The target is the magnesium transporter MgtE intracellular domain-containing protein from a Parcubacteria group bacterium, possibly one domain of it, and the binder is a nanobody; residues are numbered sequentially along each chain shown.

Target sequence: MSKQILADLIKEKLGIADLSVEEQEKILLRLEEQILRRATLDILESLPAGEKAELEAIISASDDETIVRFLREKLGVNLDEVMTKTANEHLADLTNSD

Starting nanobody sequence: QVQLVETGGGLVQAGGSLRLSCVASGGISDNYSMGWFRQAPGKERDFVAGIALSSGSTYYQDSVKGRFTISRDNAKNTVYLQMNSLKPEDTAVYYCKAKRSLFPLDGSNPAVWGRGTLVTVSS

This is the structural model for those sequences.
């Protein structure tokens, strides 16, 4: 999921189009950071301890291309699915009064 | 925008110690990984040590394990590299790196680098 697709999803789900551009940008910055953090933690906590440590080492030492290849090929992680699921869950949590 | 400033480089005799500091400004959060890389003359920039800010987990290149220690001070958004038992082979420009830990992975999450600090270890 690209940054623009995530931003569009946030704007749609929260209905913030009537706010000023400055206000929309502040909301997007905060929510994008929260969703990205949640997705990172969800992946790490879904892994056995050995694979978690290996992924953290790769993240520390490598560029995005190497990290994506490692996730897809070695760990079998579907990045778009994780991002879509995490974004929808996070936004639902913010709007769910039940 | 995140900005990084390294300090602590200099000239030291083999066997000596230095402590490098990297001060981050502009919105570092615990969703970042920080670390140190080095570049010797004529070589590519190599990983030295990293720390995941969320977990505090640390990672080291084999050649520096036991001699170098990465640590952090979250109150000041500062990461340190304690370098002990320095060897002439450790001579390099040392760069601090910060990057949002994992996402996004679409090329819009580039690493941020400092300008570097020179470490020279004389025999």

All structures and binding outcomes described here were computed from predicted interfaces, and none has been measured in the laboratory.

The first step combined p.Ser57Ala in CDR2 with p.Lys99Gly and p.Arg100Tyr in CDR3. The triple variant was predicted to bind worse than the starting design, which stayed the incumbent. In the starting model, Lys99 formed a salt bridge with target Asp64 and Arg100 formed one with target Glu33, while Ser57 only came near target Glu56. No reliable pose emerged for the variant, so its contacts are unknown. Loss of two positive charges facing acidic residues probably contributed, but the three substitutions were not separated.

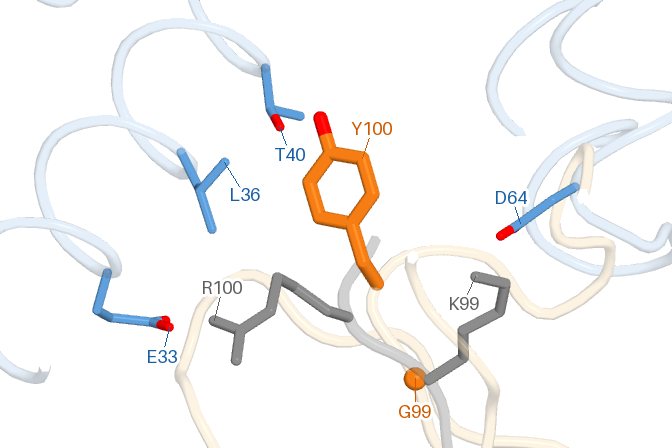
Close-up of p.Arg100Tyr and p.Lys99Gly laid onto the earlier design's pose, with the old side chains gray, the new ones orange and target residues Glu33, Leu36, Thr40 and Asp64 blue. Only one of the repeated predictions is pictured each time, with dashes for its possible hydrogen bonds; some don't hold up in repeat predictions, and the text doesn't count them.

Next came p.Pro110Ser, late in CDR3. It was favored by the calculation and became the incumbent. Pro110 had made no lasting contact with the target, whereas Ser110 hydrogen-bonded to target Asp64. Around it, Tyr32 now rested on target Thr40, Lys99 on Ile59 and Pro104 on Asp64. The price was the salt bridge between Asp30 and target Arg37, along with the contacts of Leu105 with Asp64 and Ile67. A small polar side chain able to hydrogen-bond with an acidic residue likely explains part of the gain.

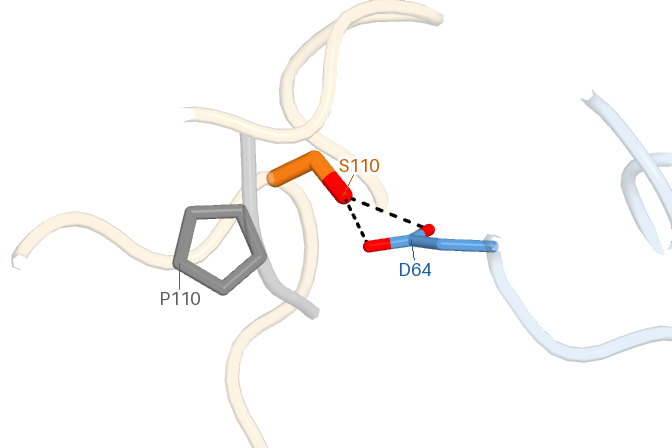
Close-up of p.Pro110Ser, with the old binder laid onto the new pose and target residue Asp64 drawn.

The same position was then changed again, by p.Ser110Glu. Predicted binding was weaker, and Ser110 was kept. The hydrogen bond to target Asp64 disappeared, and Glu110 found no lasting partner in its place. The whole pose shifted, costing Tyr32 its contact with target Thr40 and Pro104 its contact with target Val68. Repulsion between two acidic side chains, Glu110 and Asp64, is a plausible cause.

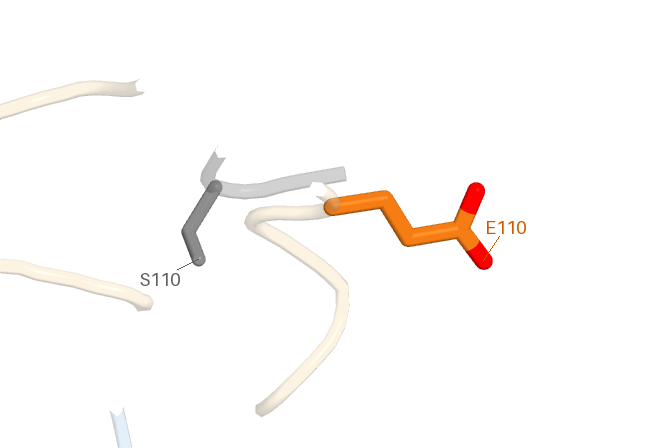
Close-up of p.Ser110Glu, with the old binder laid onto the new pose and no target residue close enough to be drawn.

The following step paired p.Tyr32Leu in CDR1 with p.Asn109Arg in CDR3. The pair was expected to be a stronger binder than the incumbent and replaced it. Tyr32 had touched target Thr40; Leu32 kept that contact and added target Ile59, a good match for an oily side chain. Arg109, like Asn109 before it, had no lasting contact. Asp30 regained its salt bridge with target Arg37, while Asp106 left target Ser2. The contacts point more toward Leu32, though neither substitution was tested alone.

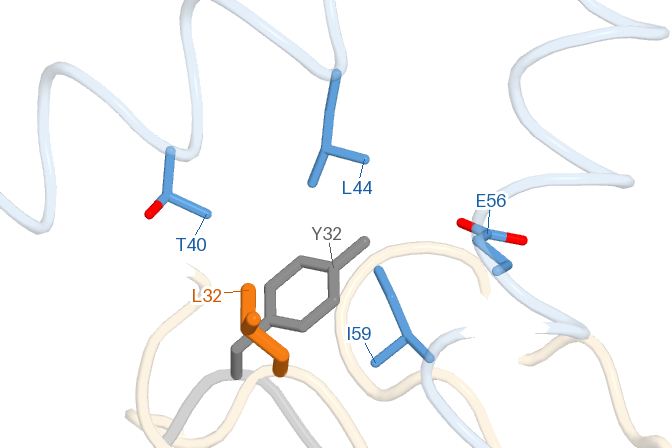
Close-up of p.Tyr32Leu with target residues Thr40, Leu44, Glu56 and Ile59.

Three CDR2 substitutions followed together: p.Gly50Tyr, p.Ser54Ala and p.Tyr59His. The calculation disfavored the set, and the incumbent stood. Tyr50 gained a good deal, with side-chain hydrogen bonds to the backbone of target Glu56 and Ala57 and contact with both residues and Ser60. But His59 kept only Ala57, whereas Tyr59 had also touched and hydrogen-bonded to Glu56. Ser54 had merely been near Glu56, and Ala54 had no lasting contact. Elsewhere, Phe103 reached target Ile43, but Lys97 lost its hydrogen bond to the backbone of Ser62. The new contacts evidently did not repay the losses, and the blame cannot be divided.

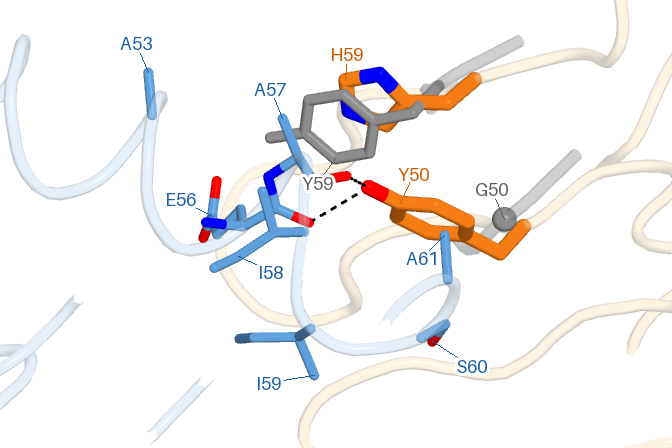
Close-up of p.Gly50Tyr and p.Tyr59His with target residues Ala53, Glu56, Ala57, Ile58, Ile59, Ser60 and Ala61.

In CDR3, p.Leu102Thr was tried alone. It was predicted to bind far worse and was dropped. Leu102 had been nestled against target Thr40, Ile43 and Ile59; with Thr102, no dependable pose was found. A shorter, more polar side chain probably fills this oily site poorly.

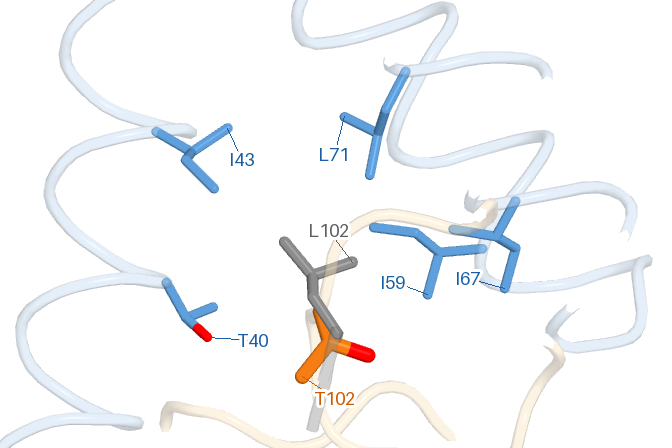
Close-up of p.Leu102Thr laid onto the earlier design's pose, with target residues Thr40, Ile43, Ile59, Ile67 and Leu71.

Another single substitution, p.Ser33Ala, fell in CDR1. Predicted binding was essentially unchanged, so the incumbent kept Ser33. Both side chains sat only at the fringe of target Ile59 and Ser60, and the one notable difference was Leu105 losing target Met83. Removing a hydroxyl that made no hydrogen bond to the target would be expected to matter little.

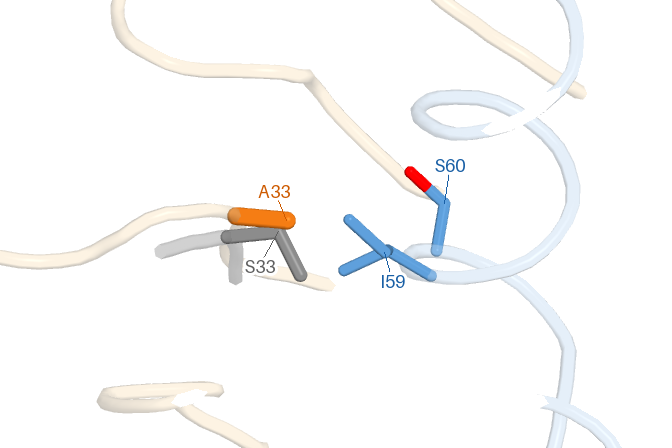
Close-up of p.Ser33Ala with target residues Ile59 and Ser60.

CDR2 was revisited with p.Ala52Lys and p.Tyr59Ala. This pair was expected to be a much weaker binder, and neither change was kept. Ala52 had rested on target Glu56, and Tyr59 had both hydrogen-bonded to Glu56 and covered Ala57. No trustworthy pose remained. Losing the large Tyr59 side chain may have hurt, but Lys52 arrived at the same time and its effect is unknown.

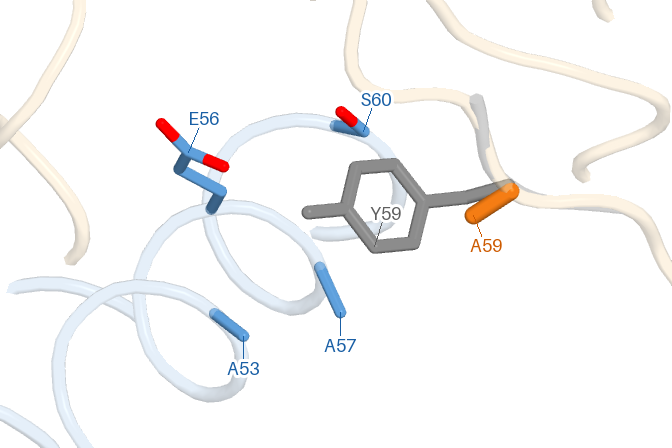
Close-up of p.Tyr59Ala laid onto the earlier design's pose, with target residues Ala53, Glu56, Ala57 and Ser60.

The next pair was p.Ser55Val in CDR2 and p.Lys97Asp in CDR3. Predicted binding was weaker, and the incumbent remained. Ser55 had hydrogen-bonded to target Glu56, which Val55 only approached; Lys97 had hydrogen-bonded to the backbone of target Ser62, and Asp97 had no lasting contact. Lys99 exchanged its salt bridge with Asp64 for a hydrogen bond to the backbone of Ile59, and Leu105 left Met83. Ser33 and Tyr59 both gained contact with Ser60. The loss of polar bonds at both changed positions fits the result, without showing which mattered more.

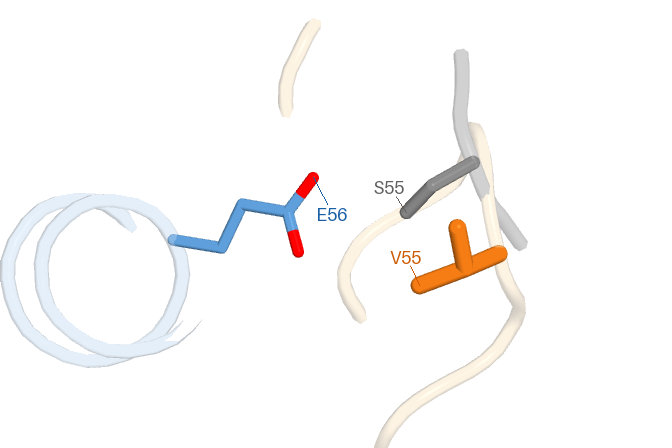
Close-up of p.Ser55Val with target residue Glu56.

At the tip of the CDR3 contacts, p.Leu105Gly was tested alone. The calculation favored it, and Gly105 was carried forward. Leu105 had lain against target Met1, Leu36 and Met83, all of which were given up. In exchange, the backbone of Gly105 hydrogen-bonded to target Asp64, Leu102 reached Leu55 and Arg109 reached Glu32. Removing the bulky side chain perhaps let the loop settle closer.

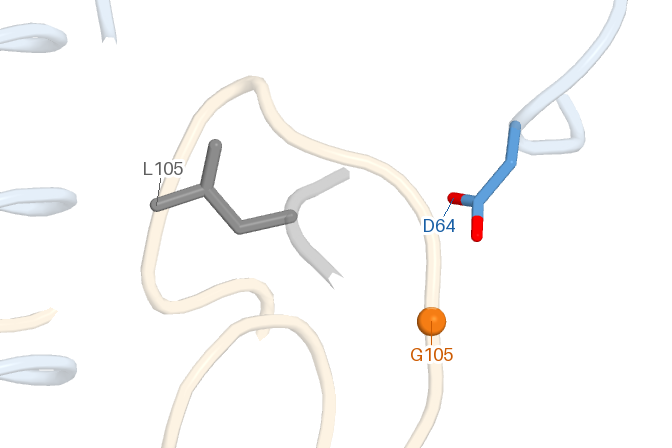
Close-up of p.Leu105Gly, with the old binder laid onto the new pose and target residue Asp64 drawn.

Position 32 in CDR1 then received p.Leu32Phe. The variant was predicted to bind far worse, so Leu32 stayed. Phe32 kept target Thr40 and gained Leu44 but lost Ile59. Also gone were the Asp30 salt bridge with Arg37, the Gly105 backbone hydrogen bond to Asp64 and the Arg109 contact with Glu32. The larger aromatic ring may have disturbed the surrounding fit.

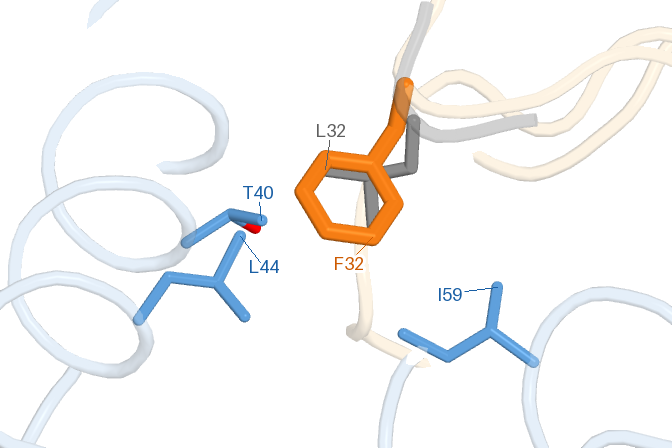
Close-up of p.Leu32Phe with target residues Thr40, Leu44 and Ile59.

A further step joined p.Ser33Arg in CDR1, p.Tyr59Phe in CDR2 and p.Pro104Val in CDR3. Together they were strongly disfavored by the calculation, and none was retained. Ser33 had sat close to target Ile59 and Ser60, Tyr59 had covered Glu56, Ala57 and Ser60, and Pro104 had rested on Asp64 and Val68. The variant gave no pose worth interpreting. Arg33 would place a large charge beside Ile59, a possible problem, but the combination hides each contribution.

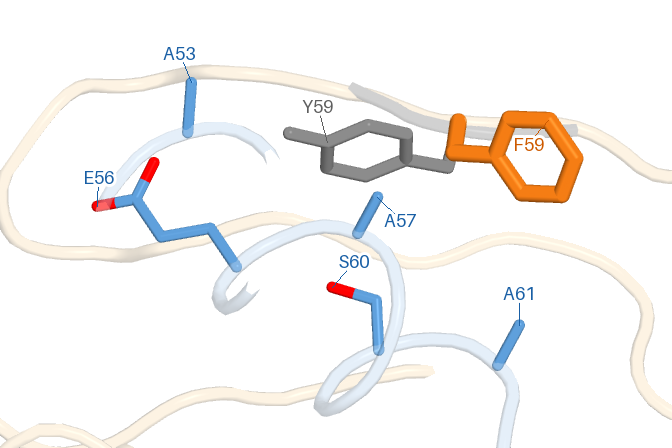
Close-up of p.Tyr59Phe laid onto the earlier design's pose, with target residues Ala53, Glu56, Ala57, Ser60 and Ala61.

Two of those positions changed again in p.Tyr59His and p.Pro104Ser. The double variant was expected to be a weaker binder, leaving the incumbent in place. His59 held target Ala57 and Ser60 but not Glu56. Ser104 hydrogen-bonded to Asp64 through both backbone and side chain, yet lost Val68. Leu102 gained Ile67, Phe103 exchanged Ala39 for Val68, and Asp106 gained Lys3. Against this, the Arg100 salt bridge with Glu33 and the Gly105 backbone bond to Asp64 vanished. Those two losses may outweigh the new bonds.

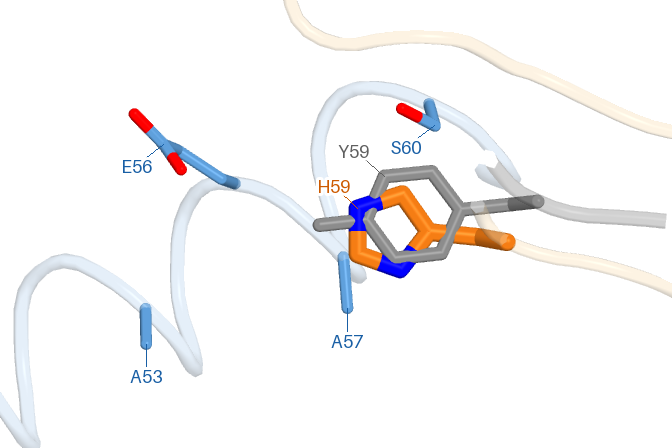
Close-up of p.Tyr59His with target residues Ala53, Glu56, Ala57 and Ser60.

In CDR2, p.Ser55Gly was examined alone. Predicted binding was weaker, and Ser55 was retained. Glycine has no side chain to replace the serine's hydrogen bond to target Glu56. Tyr59 picked up a hydrogen bond to that same residue, but the Asp30 backbone bond to Arg37 and the Arg109 contact with Glu32 were lost.

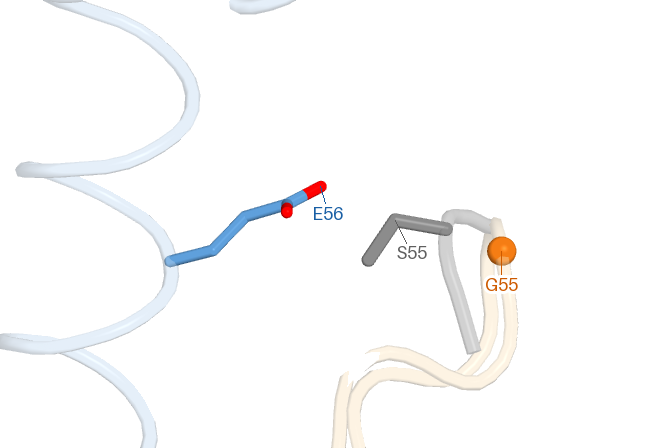
Close-up of p.Ser55Gly with target residue Glu56.

Position 102 in CDR3 was changed once more, by p.Leu102Gln. This was predicted to bind far worse than the incumbent and was rejected. Leu102 was by now surrounded by target Thr40, Ile43, Leu55, Ile59 and Leu71, with its backbone hydrogen-bonded to Thr40. Gln102 yielded no dependable pose. A polar amide is likely a poor fit among so many oily side chains.

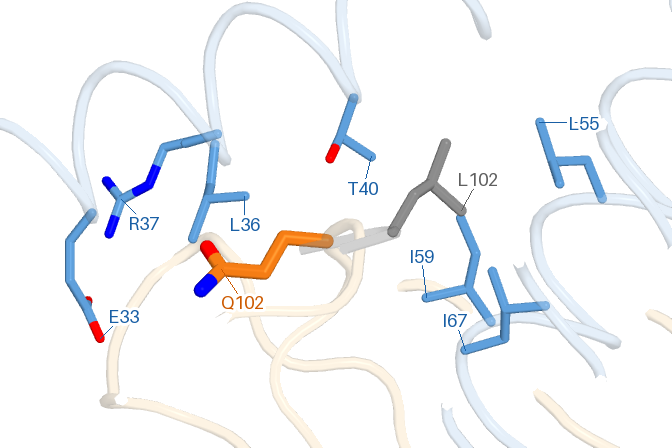
Close-up of p.Leu102Gln with target residues Glu33, Leu36, Arg37, Thr40, Leu55, Ile59 and Ile67.

Another step brought together p.Ser33Ala in CDR1, p.Tyr59Glu in CDR2 and p.Arg109Ser in CDR3. The trio was expected to be a stronger binder and became the incumbent. Ala33 now lay against target Ile59 and Ser60. Glu59 kept only Ala57, giving up Glu56 and Ser60, so its contacts offer no reason for the gain. Arg109 had held a salt bridge with Glu32 while sitting near the like-charged Lys3; Ser109 hydrogen-bonded to Glu32 and also touched Glu33. Relief from the repulsion with Lys3 may have helped, but no substitution was isolated.

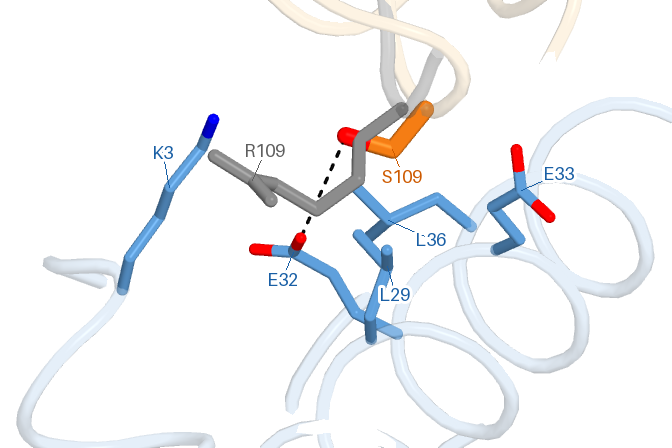
Close-up of p.Arg109Ser with target residues Lys3, Leu29, Glu32, Glu33 and Leu36.

That design finished as the overall best, and its predicted binding was far stronger than that of the starting nanobody. It carries Leu32, Ala33, Glu59, Gly105, Ser109 and Ser110.

Final nanobody sequence: QVQLVETGGGLVQAGGSLRLSCVASGGISDNLAMGWFRQAPGKERDFVAGIALSSGSTEYQDSVKGRFTISRDNAKNTVYLQMNSLKPEDTAVYYCKAKRSLFPGDGSSSAVWGRGTLVTVSS

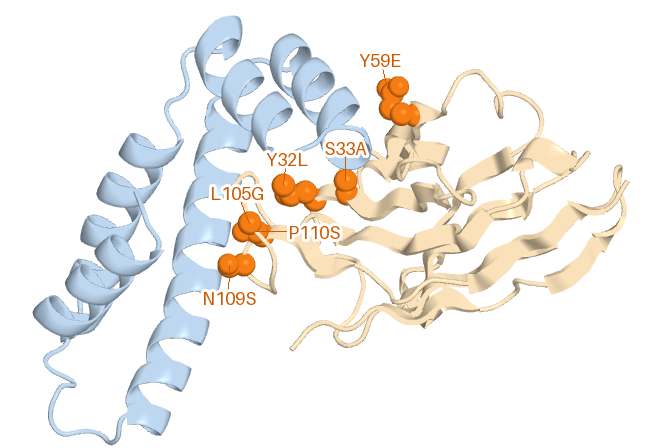
The whole final complex, with the target pale blue, the binder pale orange and the side chains that differ from the start shown as orange spheres.

For this target, the predictions favor an oily anchor in CDR3 above all. Leu102 sits among target Thr40, Ile43, Leu55, Ile59 and Leu71, and both polar replacements, Thr and Gln, were heavily disfavored. Phe103, never varied, lies nearby against Leu36, Ala39, Leu79 and Met83. Position 32 favors Leu over Phe, and probably over Tyr, although that exchange was not tested alone. Position 33 accepts a small residue: Ala alone made no difference, and Arg appeared only in a failed combination.

Around this core, the polar partners should suit an acidic surface. Ser55 is worth keeping for its hydrogen bond to Glu56, since Gly alone was worse and Val was worse in a pair. Lys99 pairs with Asp64, and Asp30 with Arg37; removing the Lys99 charge was tried only alongside other changes. At position 110, Ser was favored over both Pro and Glu, although its bond to Asp64 is not among the final model's contacts. Gly105 does keep a backbone hydrogen bond to Asp64, and was favored over Leu. Ser109 suits Glu32 and Glu33, but its benefit was not isolated.

Position 59 remains unsettled: His, Ala and Phe all appeared in losing combinations and Glu in a winning one, without any tested alone. Pro104 is the cautious choice, as Val and Ser were likewise seen only in losing groups. What the predictions most clearly advise against is a polar side chain at 102, Phe at 32, an acidic one at 110 and the loss of the serine at 55.